Nanobody substitutions against an Alphabaculovirus endonuclease

Target, the Alphabaculovirus endonuclease: MRHQSLYALYIIKTASRQYYTGISKNISQRFRQHQSGRGAKFLRSKTDLQLVYCSQNILCLGCALRVERRLKKRPISFKLKLIDRLINLEQLISFDCERNLCRK

Starting nanobody, numbered sequentially along the chain: QVQLVESGGGLVQAGGSLRLSCAASGFRVEFLKMAWYRQAPGKEREWVAAIGYGDDSKKYADSVKGRFTISRDNAKNTVYLQMNSLKPEDTAVYYCYVELARDYWGQGTQVTVSA

Modelled complex:
């Protein structure tokens, strides 16, 4: 059985109310990278970044990528409801972890 | 569920000190801009202090600079307002605030400073 660190899905809000979705095994380190301009290109010119949503680290890489892709395709209203905890991640996307690597 | 719960208010004499706490749930305080506001009777709610990411992120209203300090404890997911050299003019209900997709306020904690 392969050892695999688990991912969290997160959303960052910019000062201009733009919303960036990502996945990470270590959000503290990743957020510092975004703040310092060493992260995503979209965020490098942005100031006043805020981590407005972070799931628990429960997703294997495959499921994390699937969830990230599906959320990015949804209207912004889905992202806002997730941010405000009006819905949870499981309600937004039904997924079955094929390799049973996610934390249940 | 996003929730902010303030505590630490009370009655104190002028010149005294209080520390307010804002326990947050549903999000991590570490990376968010969070703020304290206050509302005196018959007045509009006014901004007091804010904290964002990093040490340079602390900002204060002129009326409280040098007397109040905002801070956070990431392990307890809590934001604090240390209030020193309190004046009767500081008497108000103090509110913790965060903006996610919507605005979130705590229920408030009363601070009363007697002469």
């Amino acid at each position: 059985m392969r050892h695999q660190s688990l991912y969290a899905l997160y959303i960052i809000k910019t000062a201009s109310r733009q919303y960036y979705t990502g996945i990470s095994k270590n959000i503290s380190q990743r957020f510092r990278q975004h703040q310092s301009g060493r992260g995503a290109k979209f965020l490098r010119s942005k100031t006043d970044l805020q981590l407005v949503y972070c799931s628990q680290n429960i997703l294997c890489l495959g499921c994390a990528l699937r969830v990230e892709r599906r959320l990015k395709k949804r209207p912004i209203s889905f992202k806002l409801k997730l941010i405000d905890r009006l819905i949870n991640l499981e309600q937004l996307i039904s997924f079955d972890c094929e390799r049973n690597l996610c934390r249940k | 569920q996003v929730q902010l719960v303030e505590s630490g208010g009370g009655l104190v004499q002028a010149g005294g000190s209080l520390r307010l706490s804002c326990a947050a749930s549903g999000f991590r305080v570490e990376f968010l801009k969070m703020a304290w506001y206050r509302q005196a009777p018959g007045k509009e709610r006014e901004w007091v202090a804010a904290i964002g990411y990093g040490d340079d992120s602390k900002k204060y209203a002129d009326s409280v600079k040098g007397r109040f300090t905002i801070s956070r404890d990431n392990a307890k997911n809590t934001v604090y307002l240390q209030m020193n050299s309190l004046k009767p003019e500081d008497t108000a209900v103090y509110y913790c605030y965060v903006e996610l997709a919507r605005d979130y306020w705590g229920q408030g904690t009363q601070v009363t400073v007697s002469a």

All structures and effects on binding here are estimates from structure prediction, and none has been measured.

Q: The nanobody's L32, in CDR1, rests against the target's strand residues Q50, L51 and V52. What does L32Q do?

A: It ranks far lower than the starting design, and no reliable pose emerges. Glutamine is close to leucine in size but ends in a polar amide, so the likely cost is the loss of nonpolar packing on the strand.

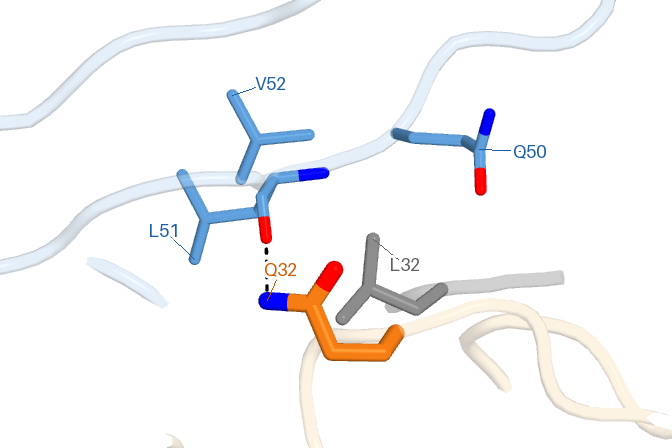
L32Q beside target Q50, L51 and V52, with the old side chain gray, the new one orange and the target's residues blue. Here and below, any dashes link polar atoms that lie close in one sampled model; only those that persist from model to model count as bonds in the text.

Q: In the nanobody's CDR3, A101 sits against the target's helix residues L80 and I83 and forms a backbone hydrogen bond with target D84. How does A101L fare?

A: The modelled interaction gets much weaker, and the nanobody cannot be placed with confidence. Leucine suits a hydrophobic surface chemically, but alanine's methyl group probably already fills the available space.

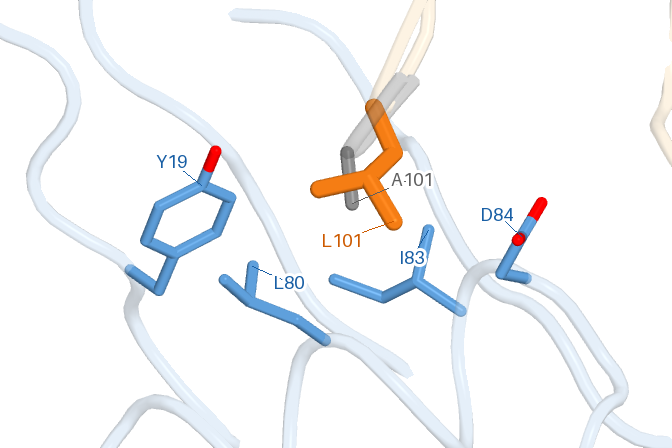
A101L with target Y19, L80, I83 and D84.

Q: The nanobody's G26 makes a backbone hydrogen bond to target R85, its E30 has no lasting contact, and its L32 lies on the target's strand. What comes of G26Y/E30Y/L32K?

A: The combination is computed to be highly unfavorable, with no dependable pose. A charge in place of L32 is a plausible cause, given the glutamine result, but either tyrosine could also contribute.

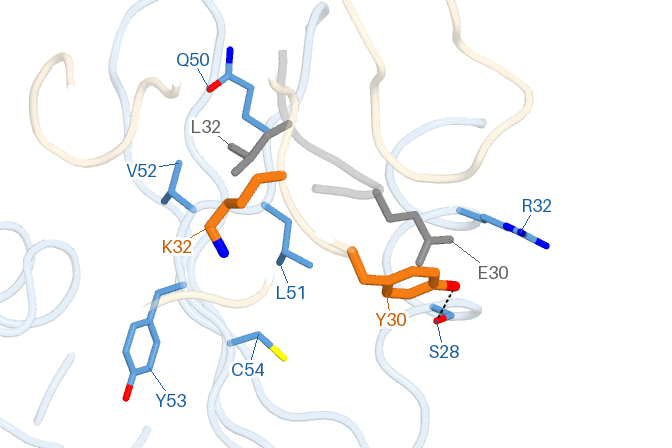
L32K and E30Y with target S28, R32 and the stretch from Q50 to C54.

Q: The nanobody's Y53, in CDR2, leans on the target's helix residues F31 and Q35. What happens with Y53P?

A: The design ranks higher and becomes the current lead. Proline keeps the contact with target F31 and gives up the one with Q35. Its compact ring may fit better here or steady the loop, though the contacts alone do not explain the gain.

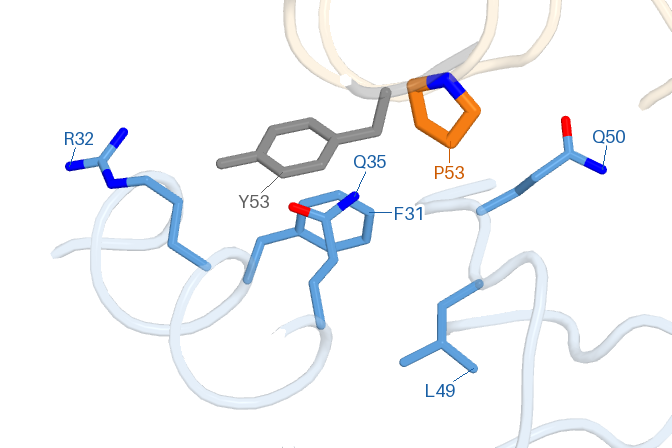
Y53P with target F31, R32, Q35, L49 and Q50.

Q: The nanobody's R102, in CDR3, lies against target D84 and forms a backbone hydrogen bond with it. What is the effect of R102S?

A: The ranking hardly moves, so the current lead keeps arginine. Serine preserves the backbone bond and offers its own hydrogen bond to D84. A small hydroxyl apparently serves this aspartate about as well as a long, positive side chain.

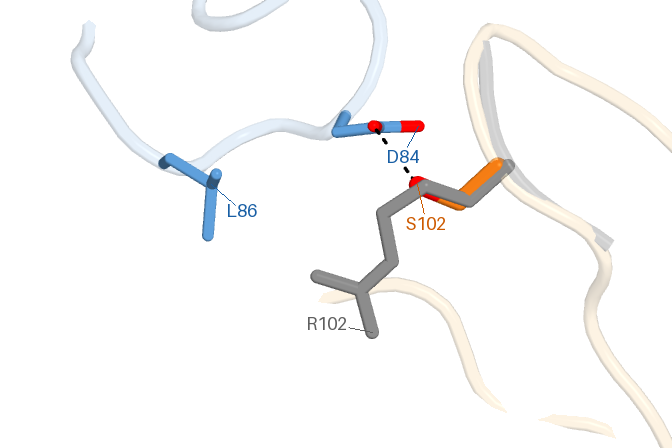
R102S with target D84 and L86.

Q: The nanobody's F31, in CDR1, nestles among the target's S28, F31 and L51, and its backbone hydrogen-bonds to that of L51. How does F31Y compare?

A: The modelled interaction is essentially unchanged, and phenylalanine stays. Tyrosine reproduces the same packing and backbone bond. The shared aromatic ring seems to do the work, with the hydroxyl tolerated but adding nothing evident.

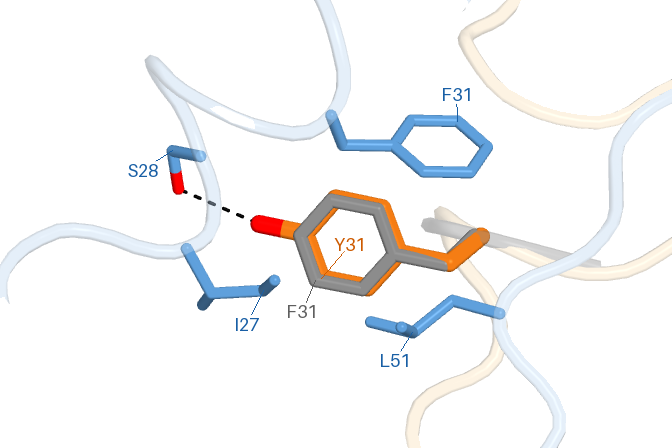
F31Y with target I27, S28, F31 and L51.

Q: With P53 in place, the nanobody's L32 still touches target Q50, L51 and V52. What does L32Q do in this setting?

A: It is predicted to destabilize the complex severely. This time there is a pose to inspect: glutamine hydrogen-bonds to the backbone of target L51, but leucine's packing is gone, as is the backbone bond from the nanobody's R102 to target D84. The new polar contact appears to be a poor trade for hydrophobic cover on the strand.

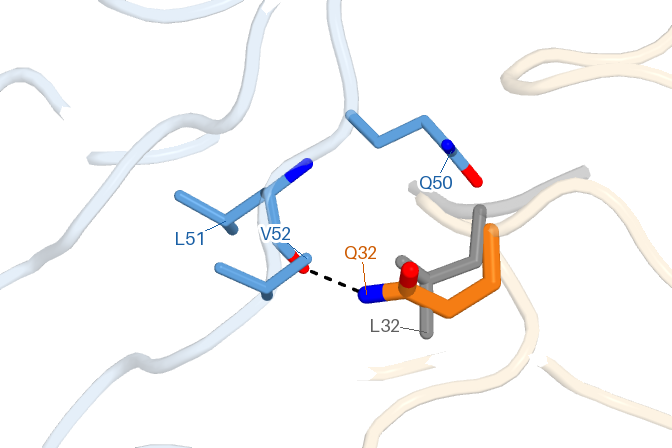
L32Q with target Q50, L51 and V52.

Q: The nanobody's L100, in CDR3, touches target V52 and makes a backbone hydrogen bond to target K13. Where does L100I land?

A: Far below the current lead in the ranking. Isoleucine keeps both interactions and also reaches target I83, yet the nanobody's R102 loses its backbone bond to target D84. Isoleucine branches at the beta carbon, right beside the main chain, which may push CDR3 out of its preferred shape.

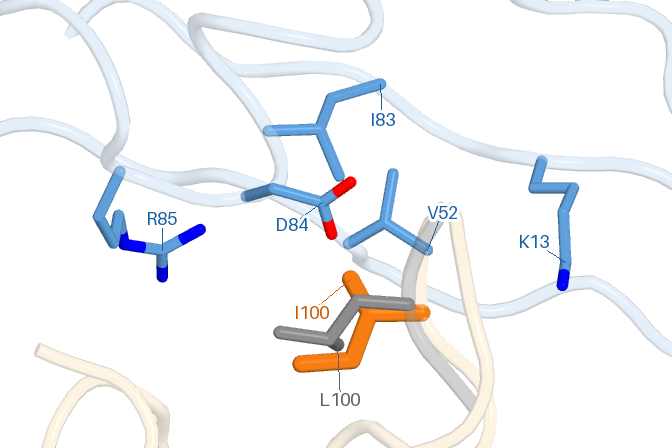
L100I with target K13, V52, I83, D84 and R85.

Q: The nanobody's K33, in CDR1, engages target Q50 through a backbone hydrogen bond. What follows from K33M?

A: The modelled interaction weakens sharply. Methionine keeps that bond, so the contacts do not account for the drop. It resembles lysine in shape but is uncharged, which suggests that the positive charge matters.

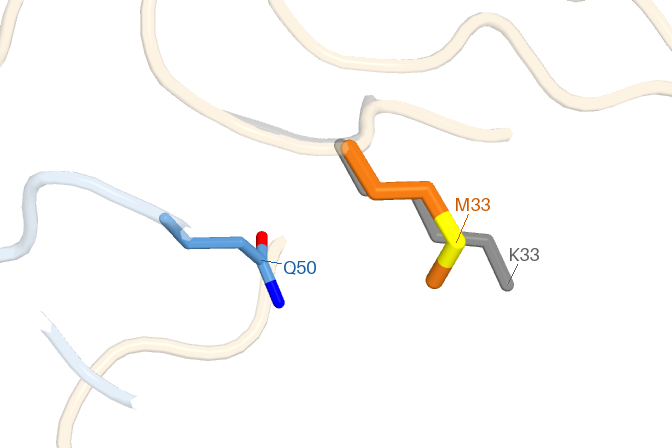
K33M with target Q50.

Q: The nanobody's R28 only grazes target I27 and S28, its E99 forms salt bridges with target K13 and R17, and its A101 sits against target L80, I83 and D84. What about R28L/E99Y/A101R?

A: This variant ranks much lower and yields no trustworthy pose. Tyrosine cannot replace the charge pairing of E99, and arginine brings bulk where leucine was already poorly tolerated. Either could be responsible, and the part played by R28L is unknown.

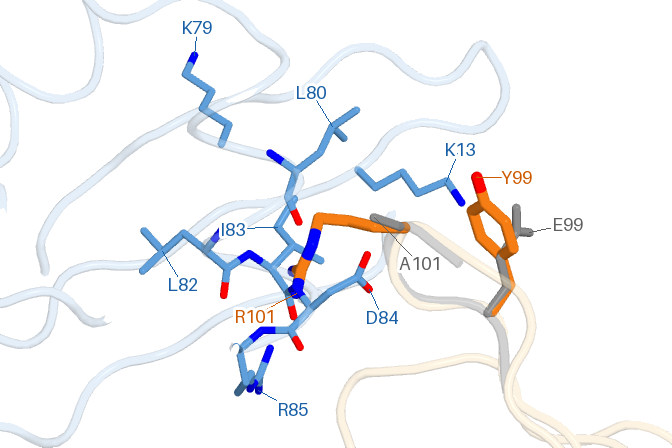
A101R and E99Y laid onto the earlier design's pose, with target K13, K79, L80 and L82 to R85.

Q: The nanobody's Y104, at the end of CDR3, both rests on target D84 and hydrogen-bonds to it. What does Y104F change?

A: The substitution is predicted to stabilize the complex, and it joins P53 in the current lead. Phenylalanine still rests on D84 without the hydrogen bond, and the nanobody's framework residue V2 regains a contact with target R85 seen in the starting design. D84 has other polar partners in CDR3, so the hydroxyl may be dispensable, and removing it may let this edge of the interface settle.

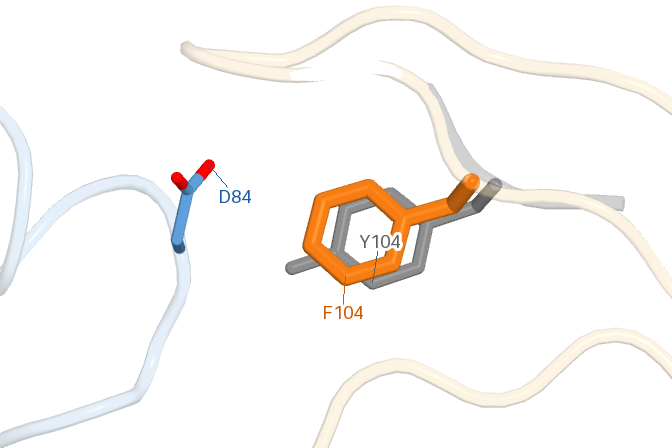
Y104F with target D84.

Q: The nanobody's K33 still has its backbone hydrogen bond to target Q50. How does K33R fare?

A: It is computed to be about neutral, and lysine is retained. Arginine keeps the bond and adds a salt bridge to target D48, with no clear benefit. Set beside the methionine result, this supports a preference for a positive side chain, perhaps because that acidic residue is nearby.

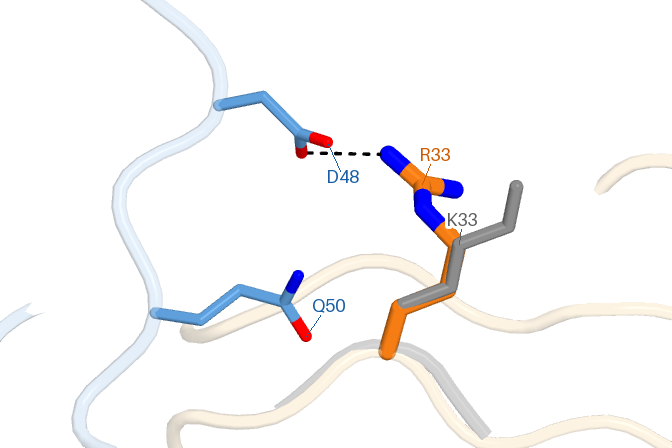
K33R with target D48 and Q50.

Q: The nanobody's V29 and D103 have no consistent target contacts, while its R102 now meets target D84 through packing, a backbone hydrogen bond and a salt bridge. What results from V29I/R102S/D103E?

A: The modelled interaction gets stronger, and all three substitutions pass into the current lead. S102 trades the salt bridge for a hydrogen bond to D84 and keeps the backbone bond, while I29 and E103 still make no steady contact with the target. R102S alone was neutral in an earlier design, so the other two may help indirectly through loop shape, but no single substitution can take the credit.

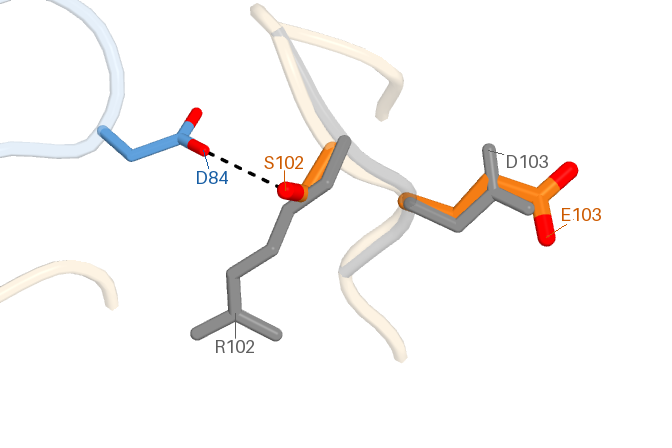
R102S and D103E with target D84.

Q: The nanobody's F104 lies against target D84. What happens with F104I?

A: The two designs rank about level, and the current lead keeps phenylalanine. Isoleucine makes no lasting target contact, so the ring's packing on D84 seems to contribute little. This fits the idea that the earlier gain came from shedding tyrosine's hydroxyl.

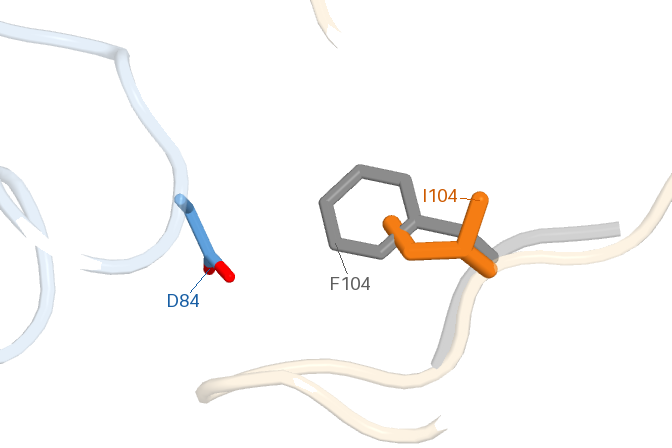
F104I with target D84.

Q: CDR3 now carries S102, E103 and F104, and the nanobody's L100 still touches target V52 and bonds to target K13 through the backbone. How does L100I do here?

A: It is computed to be unfavorable, though less drastically than before. Isoleucine again keeps leucine's contacts and reaches target I83, but now the nanobody's E99 loses its salt bridge to K13. In both settings a nearby CDR3 interaction gives way, consistent with beta branching disturbing the loop.

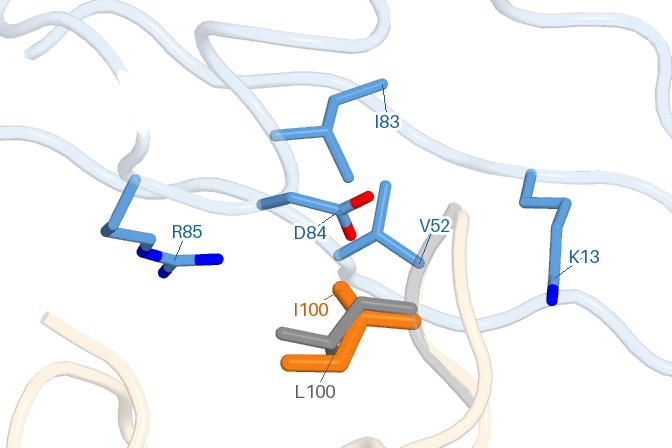
L100I with target K13, V52, I83, D84 and R85.

Q: The nanobody's G52, in CDR2, has no regular contact with the target. What does G52A do?

A: The predicted stability of the complex stays about the same, and glycine remains. Alanine does not engage the target either, so there seems to be room for a methyl group but nothing for it to gain.

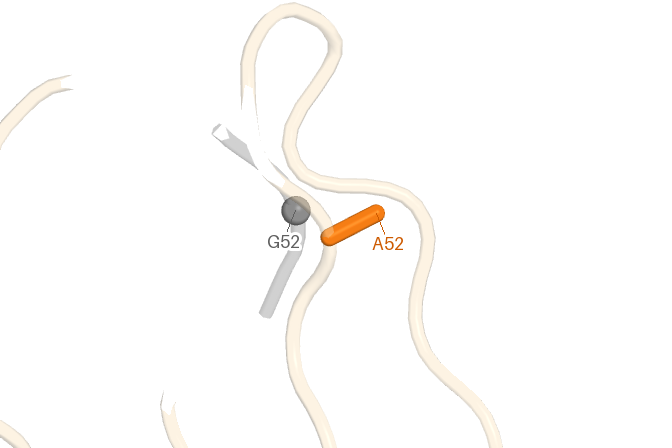
G52A, with no target residue close enough to be drawn.

Q: The nanobody's F31 now touches target S28, F31, R32 and L51, with a main-chain bond to L51. Its L32 rests on target V52, and its S102 hydrogen-bonds to target D84. What is the effect of F31M/L32Y/S102N?

A: The design ranks far lower, and the pose shifts. M31 lies against target I27, S28, L51 and C54, without the main-chain bond. Y32 spreads over target V52, Y53 and C54 and hydrogen-bonds to R85 and the C54 backbone, while N102 keeps serine's bonds to D84.

Elsewhere, the nanobody's K33 loses its backbone bond to target Q50, its E99 moves a backbone bond from target K13 to Q50, and its P53 slides from Q50, where it had come to rest, back to target F31. The CDR1 substitutions probably pull the nanobody out of register with the strand, though their effects are not separated.

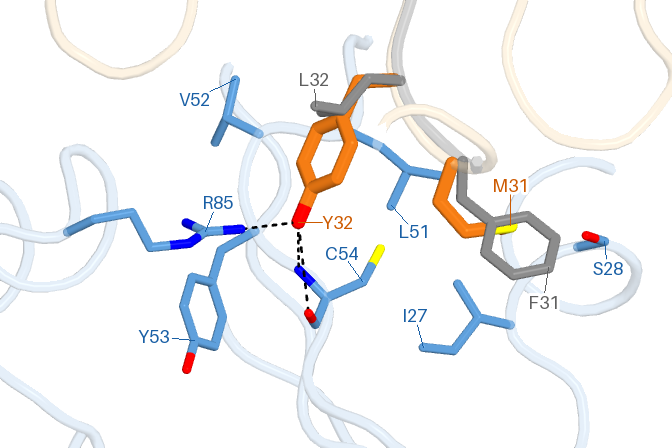
F31M and L32Y, with the old binder laid onto the new pose beside target I27, S28, L51 to C54 and R85.

Q: The nanobody's R28 brushes target S28 and C54, its F31 sits between the target's helix and L51, and its K33 has the backbone bond to target Q50. How does R28Y/F31L/K33T turn out?

A: The set is predicted to destabilize the complex greatly. Y28 finds target Q56, but the new leucine at 31 touches only target I27, and T33 has no steady contact. The nanobody's E99 and L100 lose their backbone bonds to target K13, and its P53 again moves from target Q50 to F31. Losing the aromatic ring at 31 and the charge at 33 are both plausible causes.

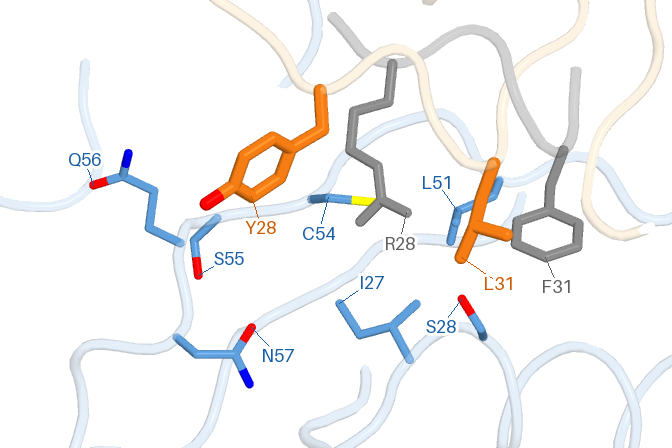
F31L and R28Y with target I27, S28, L51 and C54 to N57.

Q: The nanobody's L100 continues to contact target V52 and K13. What does L100V do?

A: The modelled interaction becomes much weaker, and no convincing pose is found. Valine is beta-branched like isoleucine and also shorter, so it may both strain the loop and cover V52 less well. Leucine stays.

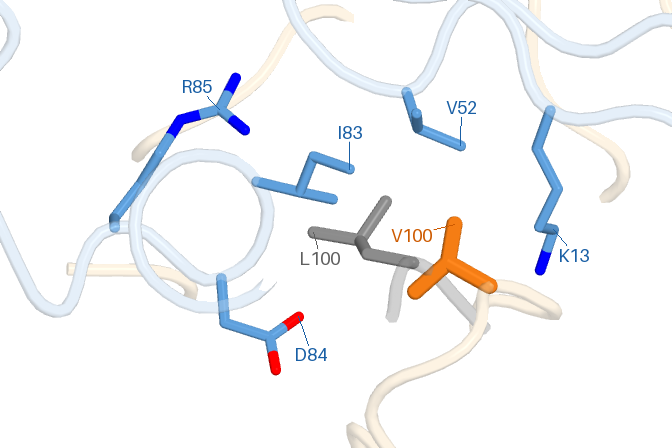
L100V laid onto the earlier design's pose, with target K13, V52, I83, D84 and R85.

The best design overall carries V29I/Y53P/R102S/D103E/Y104F. It ranks far higher than the start, and its interface is predicted with confidence.

Final nanobody: QVQLVESGGGLVQAGGSLRLSCAASGFRIEFLKMAWYRQAPGKEREWVAAIGPGDDSKKYADSVKGRFTISRDNAKNTVYLQMNSLKPEDTAVYYCYVELASEFWGQGTQVTVSA

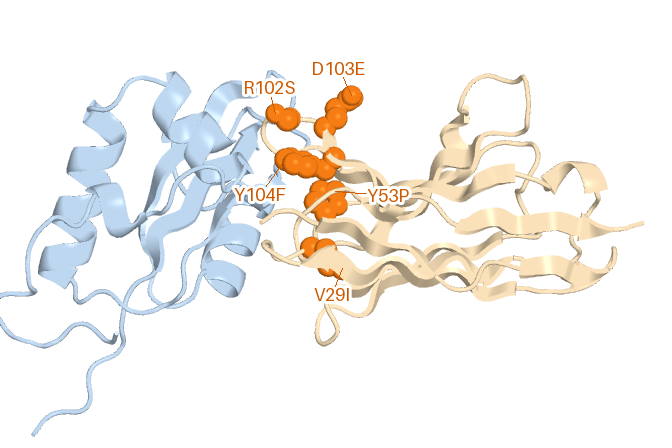
The final complex, with the target pale blue, the binder pale orange and the side chains that differ from the start as orange spheres.

For this target, the predictions favor a binder that follows the strand from Q50 to V52 with backbone hydrogen bonds and closely fitted nonpolar side chains. On the nanobody, that means an aromatic ring at 31, phenylalanine or tyrosine, between the target's helix and L51, and leucines at 32 and 100 on target V52. Position 33 does best with a positive charge, and proline is preferred to tyrosine at 53.

In CDR3, the favored designs keep E99 paired with target K13 and R17, although this glutamate is never replaced on its own, and a small alanine at 101 against target L80 and I83. Target D84 takes backbone bonds from positions 101 and 102, with serine or arginine acceptable at 102 and a nonpolar residue favored at 104. The nanobody's V2 and G26 complete the interface at target R85.

The predictions argue against a polar side chain at 32, loss of the charge at 33, beta branching at 100 and bulk at 101. They also give little reason to chase an extra contact when it displaces the backbone bonds and salt bridges already in place.